# Side-chain changes in a nanobody designed against an antibiotic biosynthesis monooxygenase

The target was an antibiotic biosynthesis monooxygenase from Propionibacteriales.

Target sequence: MEGHGIVLFVSFTARPGRAQDLQEELLALSEASLREPGCHAYLVHADLEDESRVWLYEHWASEEALHEHDQTAHVAAFVAKLPKLTEAGFDRWETALVRPD

Starting nanobody, numbered sequentially rather than by an antibody scheme: EVQLQASGGGFVQPGGSLRLSCAASGYTSSIYLMGWFRQAPGKEREFVSAITTRRNPATYYADSVKGRFTISRDNSKNTVYLQMNSLRAEDTATYYCAPLGGRKSSSSTERYDYWGQGTQVTVSS

The predicted pose of the binder on its target:
Amino acid sequence: MEGHGIVLFVSFTARPGRAQDLQEELLALSEASLREPGCHAYLVHADLEDESRVWLYEHWASEEALHEHDQTAHVAAFVAKLPKLTEAGFDRWETALVRPD
Amino acid sequence: EVQLQASGGGFVQPGGSLRLSCAASGYTSSIYLMGWFRQAPGKEREFVSAITTRRNPATYYADSVKGRFTISRDNSKNTVYLQMNSLRAEDTATYYCAPLGGRKSSSSTERYDYWGQGTQVTVSS
Repeated sequence: MEGHGIVLFVSFTARPGRAQDLQEELLALSEASLREPGCHAYLVHADLEDESRVWLYEHWASEEALHEHDQTAHVAAFVAKLPKLTEAGFDRWETALVRPD
Repeated sequence: EVQLQASGGGFVQPGGSLRLSCAASGYTSSIYLMGWFRQAPGKEREFVSAITTRRNPATYYADSVKGRFTISRDNSKNTVYLQMNSLRAEDTATYYCAPLGGRKSSSSTERYDYWGQGTQVTVSS
């Protein structure tokens, strides 16, 4: 229970011709986010079947760490670009790790 | 499903103020990030502002509106507001609200696309 943090799965659908641009912006966002305290993982994944789809995997130490992430300049810069890069923003799933024992 | 209704537009002189409202109904708990957008005739839709649906929300602004526009949310009414001050002719556009990000349940596959009616803001002397 304690120390599980929050894991996010995020899905984006790039606008036509913008998949590479979206991936580049997400990689820049990842680089900045990985320097934040409480960021355990921030990984950009290309969908192997749909060239327009990009997945983002995030792992945060706590709800507070995630809240602080949302306040950063690098997130603000990315959010401002979302309408130009994506068809409909993003879809987001919050999860917790189920540990094997 | 989620339904969004933008209102509060009008005619105003340069330097004036308007307050826009975006009322949400339906599965509003599925919305994580709400956005305001605008589109002038013959131009592409552009981002104006966004707010998360948390108790202590994060807010975001396009550079062209920072310091003049303020986004806020009334948690009890599922309503997002855009206070527009120091309005300029270049702010003339139809303003729309739409979700930019959604919370998904394990069983949900629905998406939120909304470019329906907006509210007209006209800034002219």

All structures and effects on binding described here were predicted by computation, and none was measured.

## Gly101Tyr

Gly101Tyr, in CDR3, was predicted to diminish binding, and the starting nanobody remained the parent sequence. The tyrosine rested against the target's Phe90, which glycine had only grazed. However, backbone hydrogen bonds from binder Leu100 to target Phe90 and from binder Gly102 to target Arg92 disappeared, as did the packing of binder Tyr32 against Phe90. The ring probably disturbed the pairing of CDR3 with this target strand.

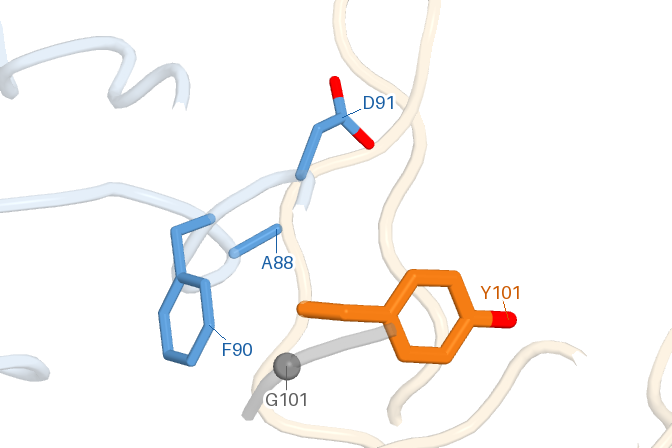
Gly101Tyr beside target Ala88, Phe90 and Asp91, with the old residue in gray, the new one in orange and the target's residues in blue. These views use one predicted model apiece and draw its polar contacts as dashes; only those that persist from model to model count as bonds in the text.

## Lys104Arg/Tyr112Lys

The CDR3 pair Lys104Arg/Tyr112Lys left predicted binding about the same and was not kept. Lys104 had lain against the target's Asp91 and Trp93 and made a backbone hydrogen bond with Arg92, whereas arginine only brushed the strand. Position 112 stayed peripheral, trading faint contact with target Ala88 for faint contact with Glu87. The lysine's contacts thus appeared dispensable.

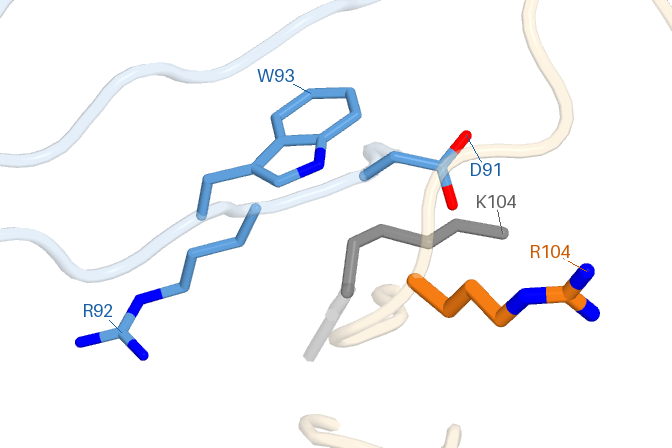
Lys104Arg near target Asp91, Arg92 and Trp93.

## Asn56Ser

Asn56Ser, in CDR2, made little difference to predicted binding, so the parent sequence stood. Asparagine had packed against and hydrogen-bonded to His67 on a target helix, which the shorter serine scarcely reached. The salt bridge between binder Arg111 and target Asp91 also vanished, suggesting that neither polar link was essential.

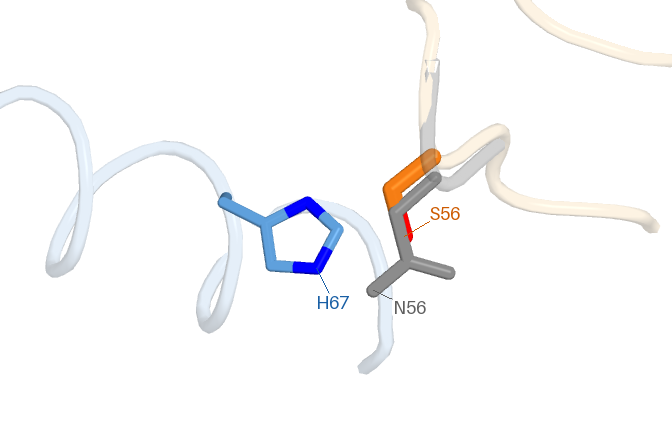
Asn56Ser beside target His67.

## Asp113Tyr

With Asp113Tyr in CDR3, the candidate was neither a better nor a poorer predicted binder and was set aside. Aspartate had made no consistent contact, while tyrosine leaned against Ala88 in a target loop. An alanine offers a ring little surface to bury, which may be why nothing was gained.

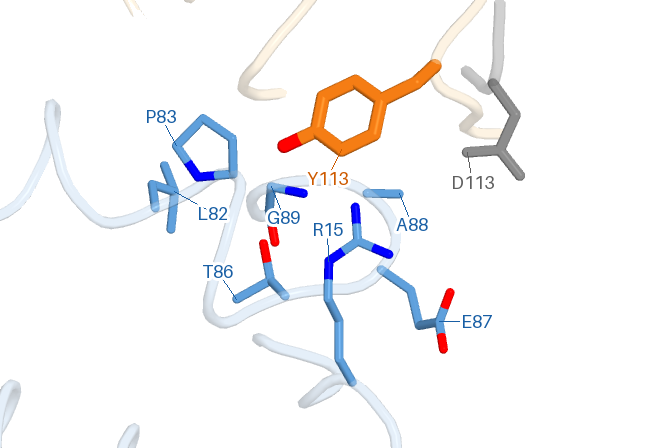
Asp113Tyr near target Arg15, Leu82, Pro83 and the Thr86 to Gly89 loop.

## Thr52Leu/Gly101Arg

Thr52Leu/Gly101Arg gave a far poorer predicted binder and was dropped. In the parent sequence, CDR2 Thr52 had no lasting contact and Gly101 just skimmed the target's Phe90. The candidate could not be placed reliably on the target, so its contacts were unknown. Crowding at position 101 would fit the earlier tyrosine result, although the leucine may have contributed.

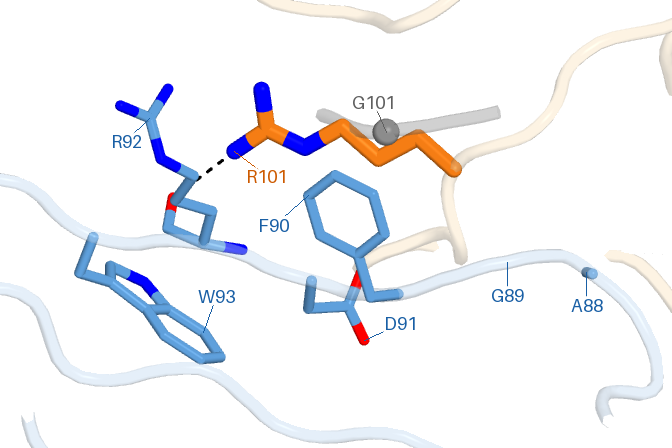
Gly101Arg beside the target segment from Ala88 to Trp93.

## Tyr32Asn/Pro57Phe

Tyr32Asn/Pro57Phe was predicted to diminish binding and was not carried forward. Tyr32, in CDR1, had spanned the target's helix and strand, hydrogen-bonding to Asp70 while lying against Phe90 and Arg92. Asparagine instead formed a hydrogen bond with target Asp91. In CDR2, phenylalanine lost the proline's faint contact with target Gln71. The nanobody settled differently, and its Phe47 left the target's Pro83. Losing the bridging ring was a plausible cause, but the two changes were not separated.

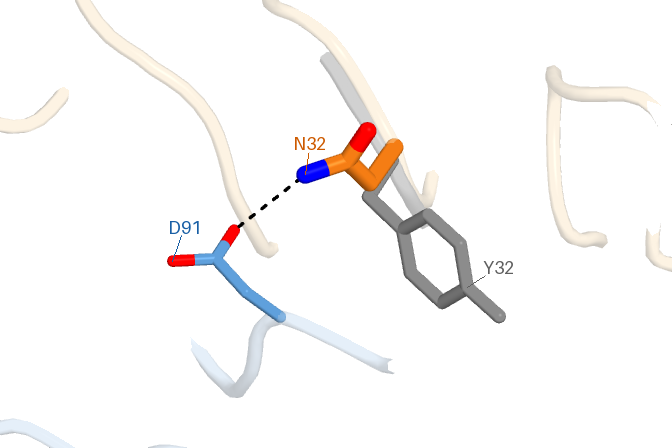
Tyr32Asn near target Asp91, with the old binder overlaid on the new pose.

## Arg54Leu/Lys104Ser

Predicted binding was essentially unchanged by Arg54Leu/Lys104Ser, and the parent sequence was retained. Arg54, in CDR2, had hydrogen-bonded to the target's His67 but also sat near the positively charged Arg92. Leucine removed both interactions and only grazed target Asp70, so relief of repulsion may have offset the lost bond. Ser104 kept just marginal contact with target Arg92 and Trp93.

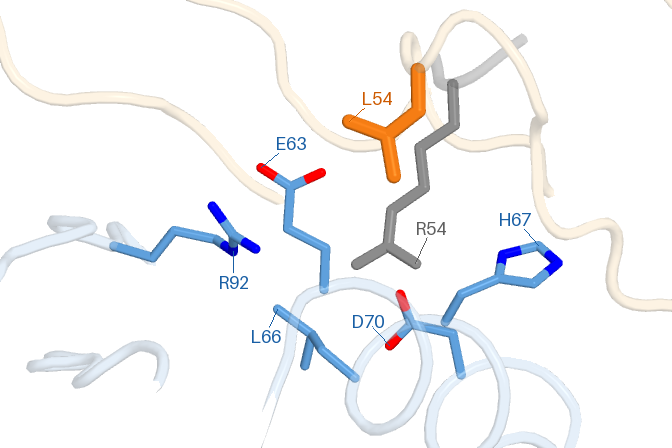
Arg54Leu among target Glu63, Leu66, His67, Asp70 and Arg92.

## Tyr32Asp/Gly101Leu

Tyr32Asp/Gly101Leu was predicted to diminish binding sharply and was discarded. No dependable bound arrangement emerged. Aspartate would have put a negative charge where tyrosine had hydrogen-bonded to the target's acidic Asp70, and leucine would have added bulk beside target Phe90. Either could have been responsible.

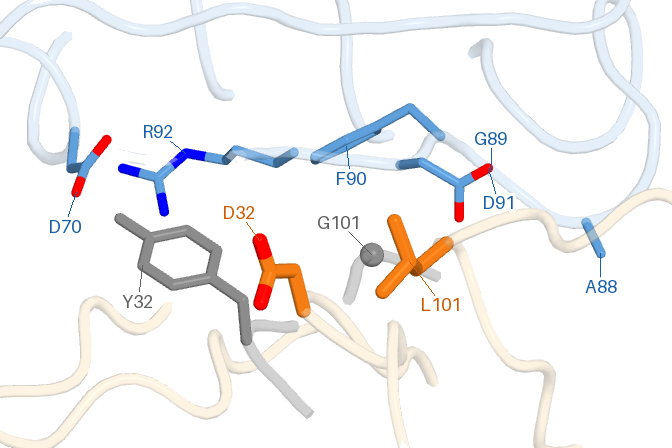
Tyr32Asp and Gly101Leu near target Asp70 and the segment from Ala88 to Arg92.

## Tyr32Phe/Arg54Phe/Gly101Gln

The candidate carrying Tyr32Phe/Arg54Phe/Gly101Gln was a much poorer predicted binder and was also dropped. Its position on the target was too uncertain for contacts to be read. The phenylalanines lacked the polar groups with which Tyr32 and Arg54 had bonded to target Asp70 and His67. Still, replacement of Gly101 was the feature shared by every candidate so far whose placement was this uncertain.

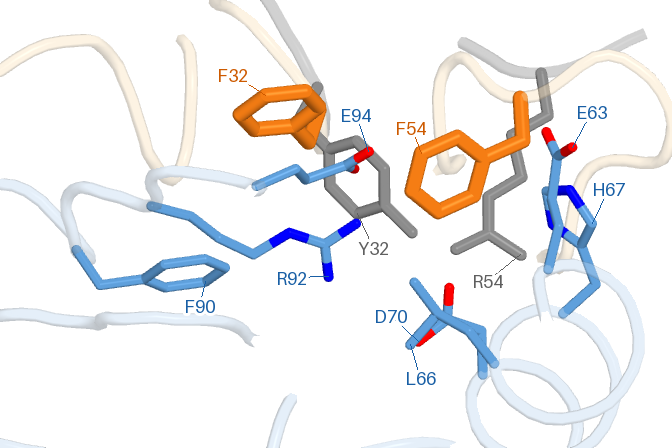
Arg54Phe and Tyr32Phe near target Glu63, His67, Asp70, Phe90, Arg92 and Glu94.

## Ala50Ser/Pro57Ala

The CDR2 changes Ala50Ser/Pro57Ala had no appreciable effect on predicted binding and were not adopted. Old and new residues alike made only glancing contact, position 50 with the target's Val79 and position 57 with Gln71. Binder Arg103 replaced Lys104 against target Trp93, the backbone of binder Asn56 bonded to Gln71, and binder Arg111 lost its salt bridge. These exchanges apparently balanced out.

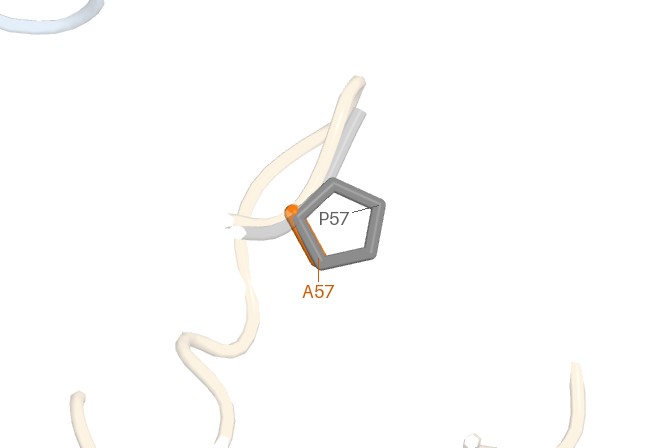
Pro57Ala, with no target residue near enough to be drawn.

## Leu33Arg

Leu33Arg, in CDR1, produced a poorer predicted binder, leaving the parent sequence in place. Leucine had nestled against the target's hydrophobic Val79 and Phe90, whereas arginine formed a salt bridge with Asp70. The nanobody moved, and its Arg111 paired with target Glu87. Meanwhile, binder Tyr32, Phe47 and Tyr60 came away from target Phe90, Pro83 and Val79, respectively. The new charge pairs seemingly could not repay the lost nonpolar packing.

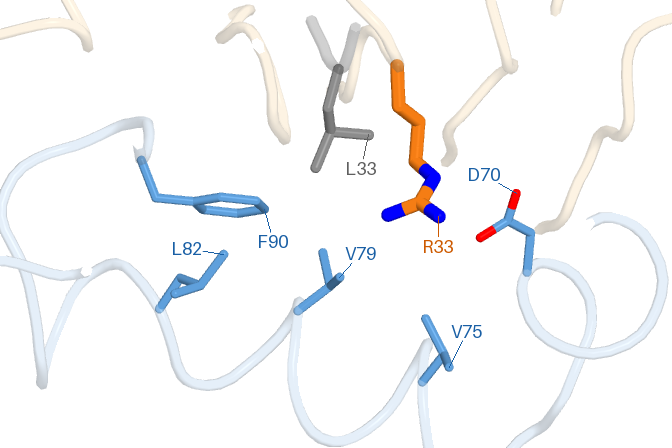
Leu33Arg among target Asp70, Val75, Val79, Leu82 and Phe90.

## Leu100Met

Leu100Met, in CDR3, was predicted to boost binding, and this candidate became the parent sequence. Methionine preserved the backbone hydrogen bond to the target's Phe90 and added packing against Leu82 and Pro83 at the end of a helix. Its longer, unbranched side chain probably reached a hydrophobic surface that leucine could not, without pulling the backbone off the strand.

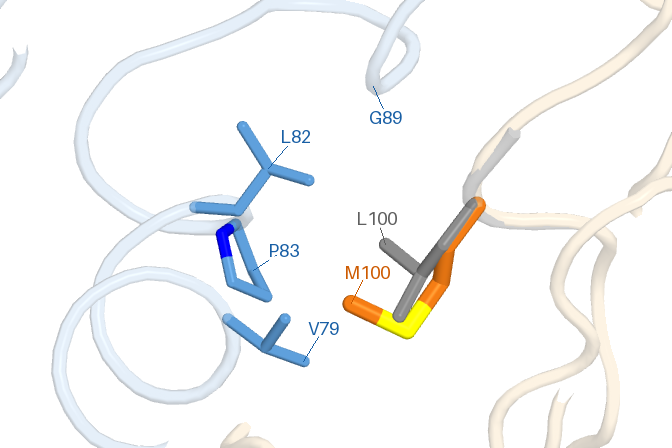
Leu100Met beside target Val79, Leu82, Pro83 and Gly89.

## Tyr32Arg/Thr109Ile

Tyr32Arg/Thr109Ile was roughly neutral for predicted binding and was not kept. Arginine still lay against the target's Phe90 and gained a salt bridge with Glu94, but it gave up the hydrogen bond to Asp70 and brought positive charge near Arg92. These effects may have cancelled. Position 109, in CDR3, made no persistent contact as either residue.

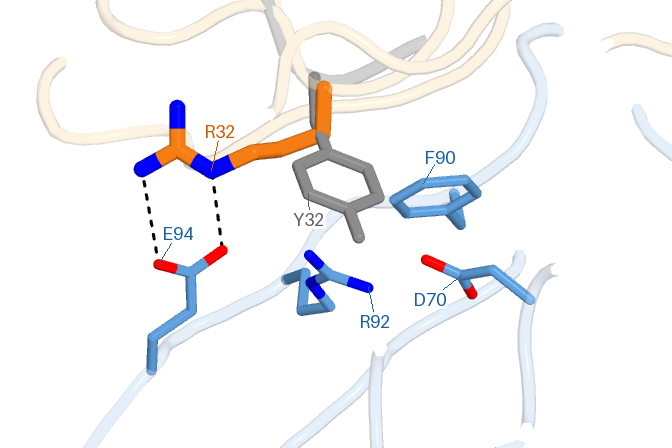
Tyr32Arg among target Asp70, Phe90, Arg92 and Glu94.

## Asn56Lys/Lys104Phe

Asn56Lys/Lys104Phe yielded a better predicted binder and became the new parent sequence. Lys56 stayed against the target's His67 without the asparagine's hydrogen bond. Phe104 gave up the lysine's strand contacts and only brushed target Phe90 and Asp91. Elsewhere, binder Arg103 settled against target Trp93, and binder Leu33 against Val79. The changed residues' own contacts did not explain the gain, and neither could be credited alone.

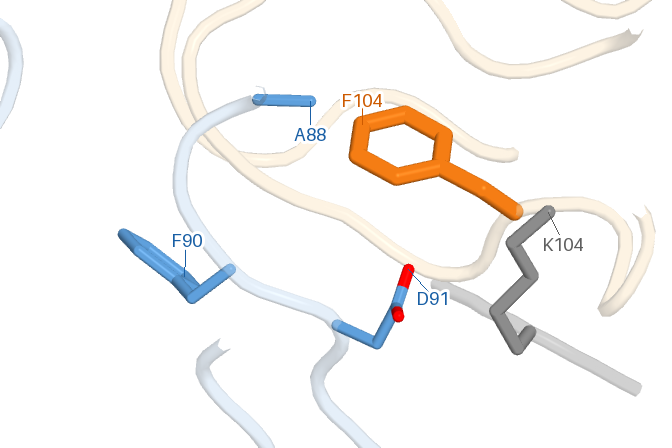
Lys104Phe near target Ala88, Phe90 and Asp91, with the old binder overlaid on the new pose.

## Gly101Tyr/Arg111Gly

Gly101Tyr/Arg111Gly was predicted to diminish binding greatly, so the parent sequence was kept. Tyr101 made no more than the glycine's slight contact with the target's Phe90, and binder Tyr32 again lost its packing there. Gly111, in CDR3, gave up the arginine's salt bridge with target Asp91 and its contact with Ala88. This candidate alone could not apportion the loss.

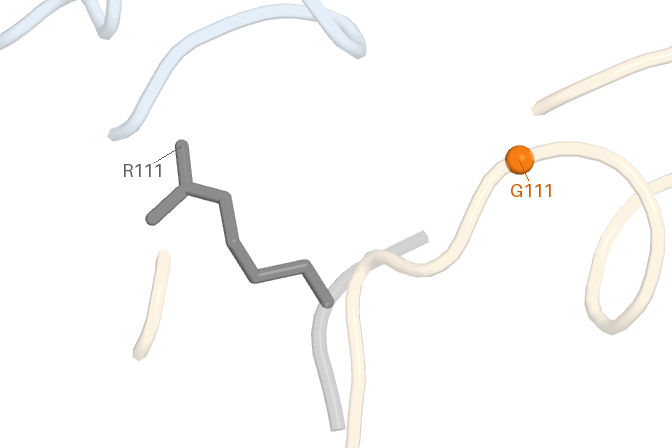
Arg111Gly, with the old binder overlaid on the new pose and no target residue near enough to be drawn.

## Phe104Tyr

Phe104Tyr made the nanobody a far poorer predicted binder and was rejected. Both rings touched the target strand only lightly, phenylalanine at Phe90 and Asp91 and tyrosine from Asp91 to Trp93. Binder Arg103 lost its packing against Trp93, so the added hydroxyl may have repositioned the loop. Earlier parent sequences had lacked that contact too, however, and the size of the drop remained unexplained.

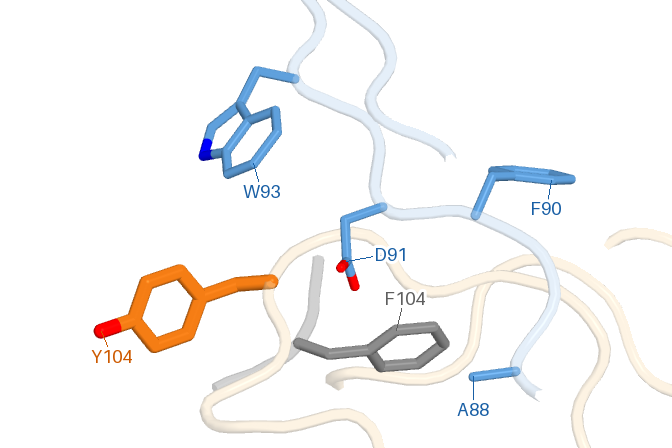
Phe104Tyr near target Ala88, Phe90, Asp91 and Trp93.

## Arg111Gly

By itself, Arg111Gly left predicted binding much as it was and was not retained. The salt bridge with target Asp91 and the packing against Ala88 gave way to faint contact with Glu87 and Ala88. The salt bridge therefore seemed to contribute little, pointing to the tyrosine as the main liability in Gly101Tyr/Arg111Gly.

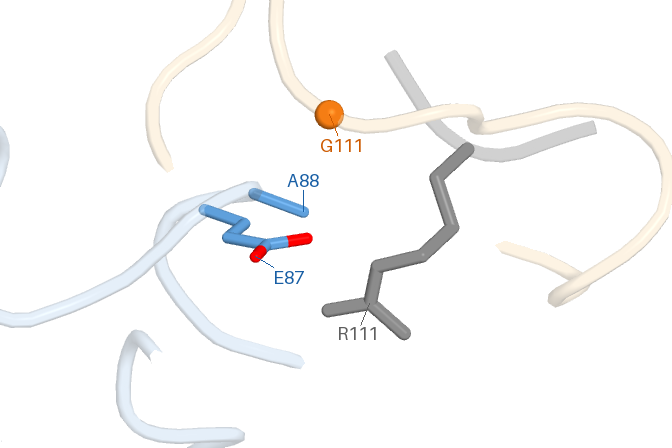
Arg111Gly near target Glu87 and Ala88, with the old binder overlaid on the new pose.

## Phe104Met

The Phe104Met candidate was about as good a predicted binder as the parent sequence, which stayed unchanged. Methionine only skimmed the target's Asp91, much as phenylalanine had skimmed Phe90 and Asp91. An aromatic ring was apparently unnecessary here.

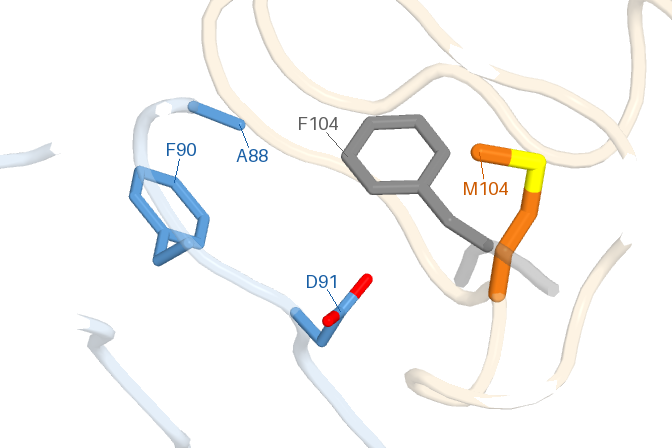
Phe104Met near target Ala88, Phe90 and Asp91.

## Ala50Tyr/Arg55Gly/Thr109Lys

Ala50Tyr/Arg55Gly/Thr109Lys was predicted to boost binding, and all three changes were kept. Where alanine had just reached the target's Val79, Tyr50 lay against Asp70, Ala76 and Val79 and hydrogen-bonded to the Asp70 backbone. Gly55, in CDR2, lost the arginine's faint contact with target Glu63, and position 109 still made no regular contact.

The nanobody shifted, bringing its Phe37 against target Ala80, its Thr52 against Asp70 and its Glu44 into a salt bridge with Lys84. Binder Tyr32, Phe47 and Arg54 lost contacts with target Phe90, Pro83 and Glu63, respectively. Filling the space beside the helices was a plausible source of the gain, though Ala50Tyr was never tested alone.

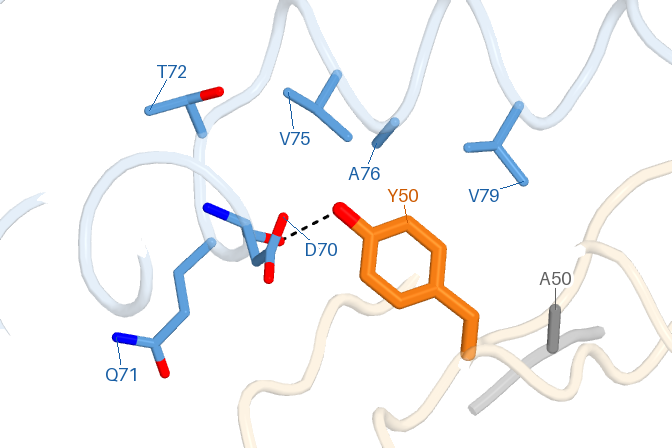
Ala50Tyr beside target Asp70, Gln71, Thr72, Val75, Ala76 and Val79.

## The resulting nanobody

The best design overall carried Ala50Tyr/Arg55Gly/Asn56Lys/Leu100Met/Lys104Phe/Thr109Lys. It was a far better predicted binder than the starting nanobody, and its interface was modelled with confidence.

Final sequence: EVQLQASGGGFVQPGGSLRLSCAASGYTSSIYLMGWFRQAPGKEREFVSYITTRGKPATYYADSVKGRFTISRDNSKNTVYLQMNSLRAEDTATYYCAPMGGRFSSSSKERYDYWGQGTQVTVSS

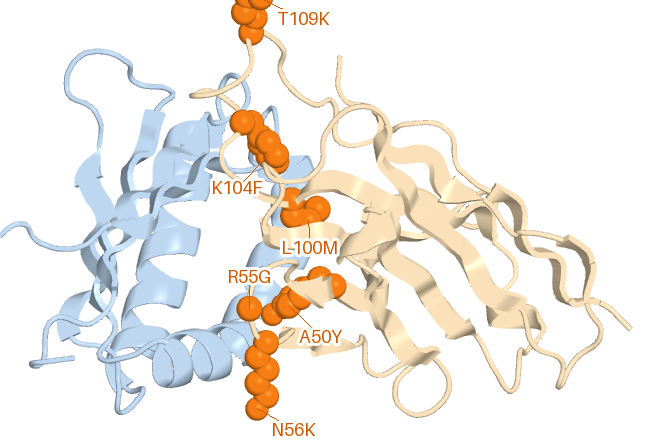
The whole final complex, with the target in pale blue, the binder in pale orange and side chains that differ from the start as orange spheres.

## What the predictions favored for this target

The predictions favored a binder that paired its backbone with the target strand from Phe90 to Arg92 while covering the neighboring helical surface. Binder Met100 and Gly102 supplied backbone hydrogen bonds, and position 101 between them was best left as glycine, since every candidate that replaced it was a poorer predicted binder.

The target's Val79, Ala80, Leu82, Pro83 and Phe90 suited nonpolar partners. Methionine at binder position 100 was the only change shown to boost predicted binding on its own, and leucine was preferred to arginine at 33. Binder Phe37, Phe47, Tyr114 and Trp115 completed this cover, although they were never varied. Around target Asp70, the best design used tyrosines at 32 and 50, which combined packing with hydrogen bonding. At 32, arginine was tolerated, while asparagine and aspartate appeared only in poorer predicted binders.

Binder positions 54, 56 and 111 tolerated the loss of their polar bonds. Position 104 accepted phenylalanine or methionine, but tyrosine was strongly disfavored. Above all, the predictions argued against crowding the paired strand and against trading hydrophobic packing for salt bridges.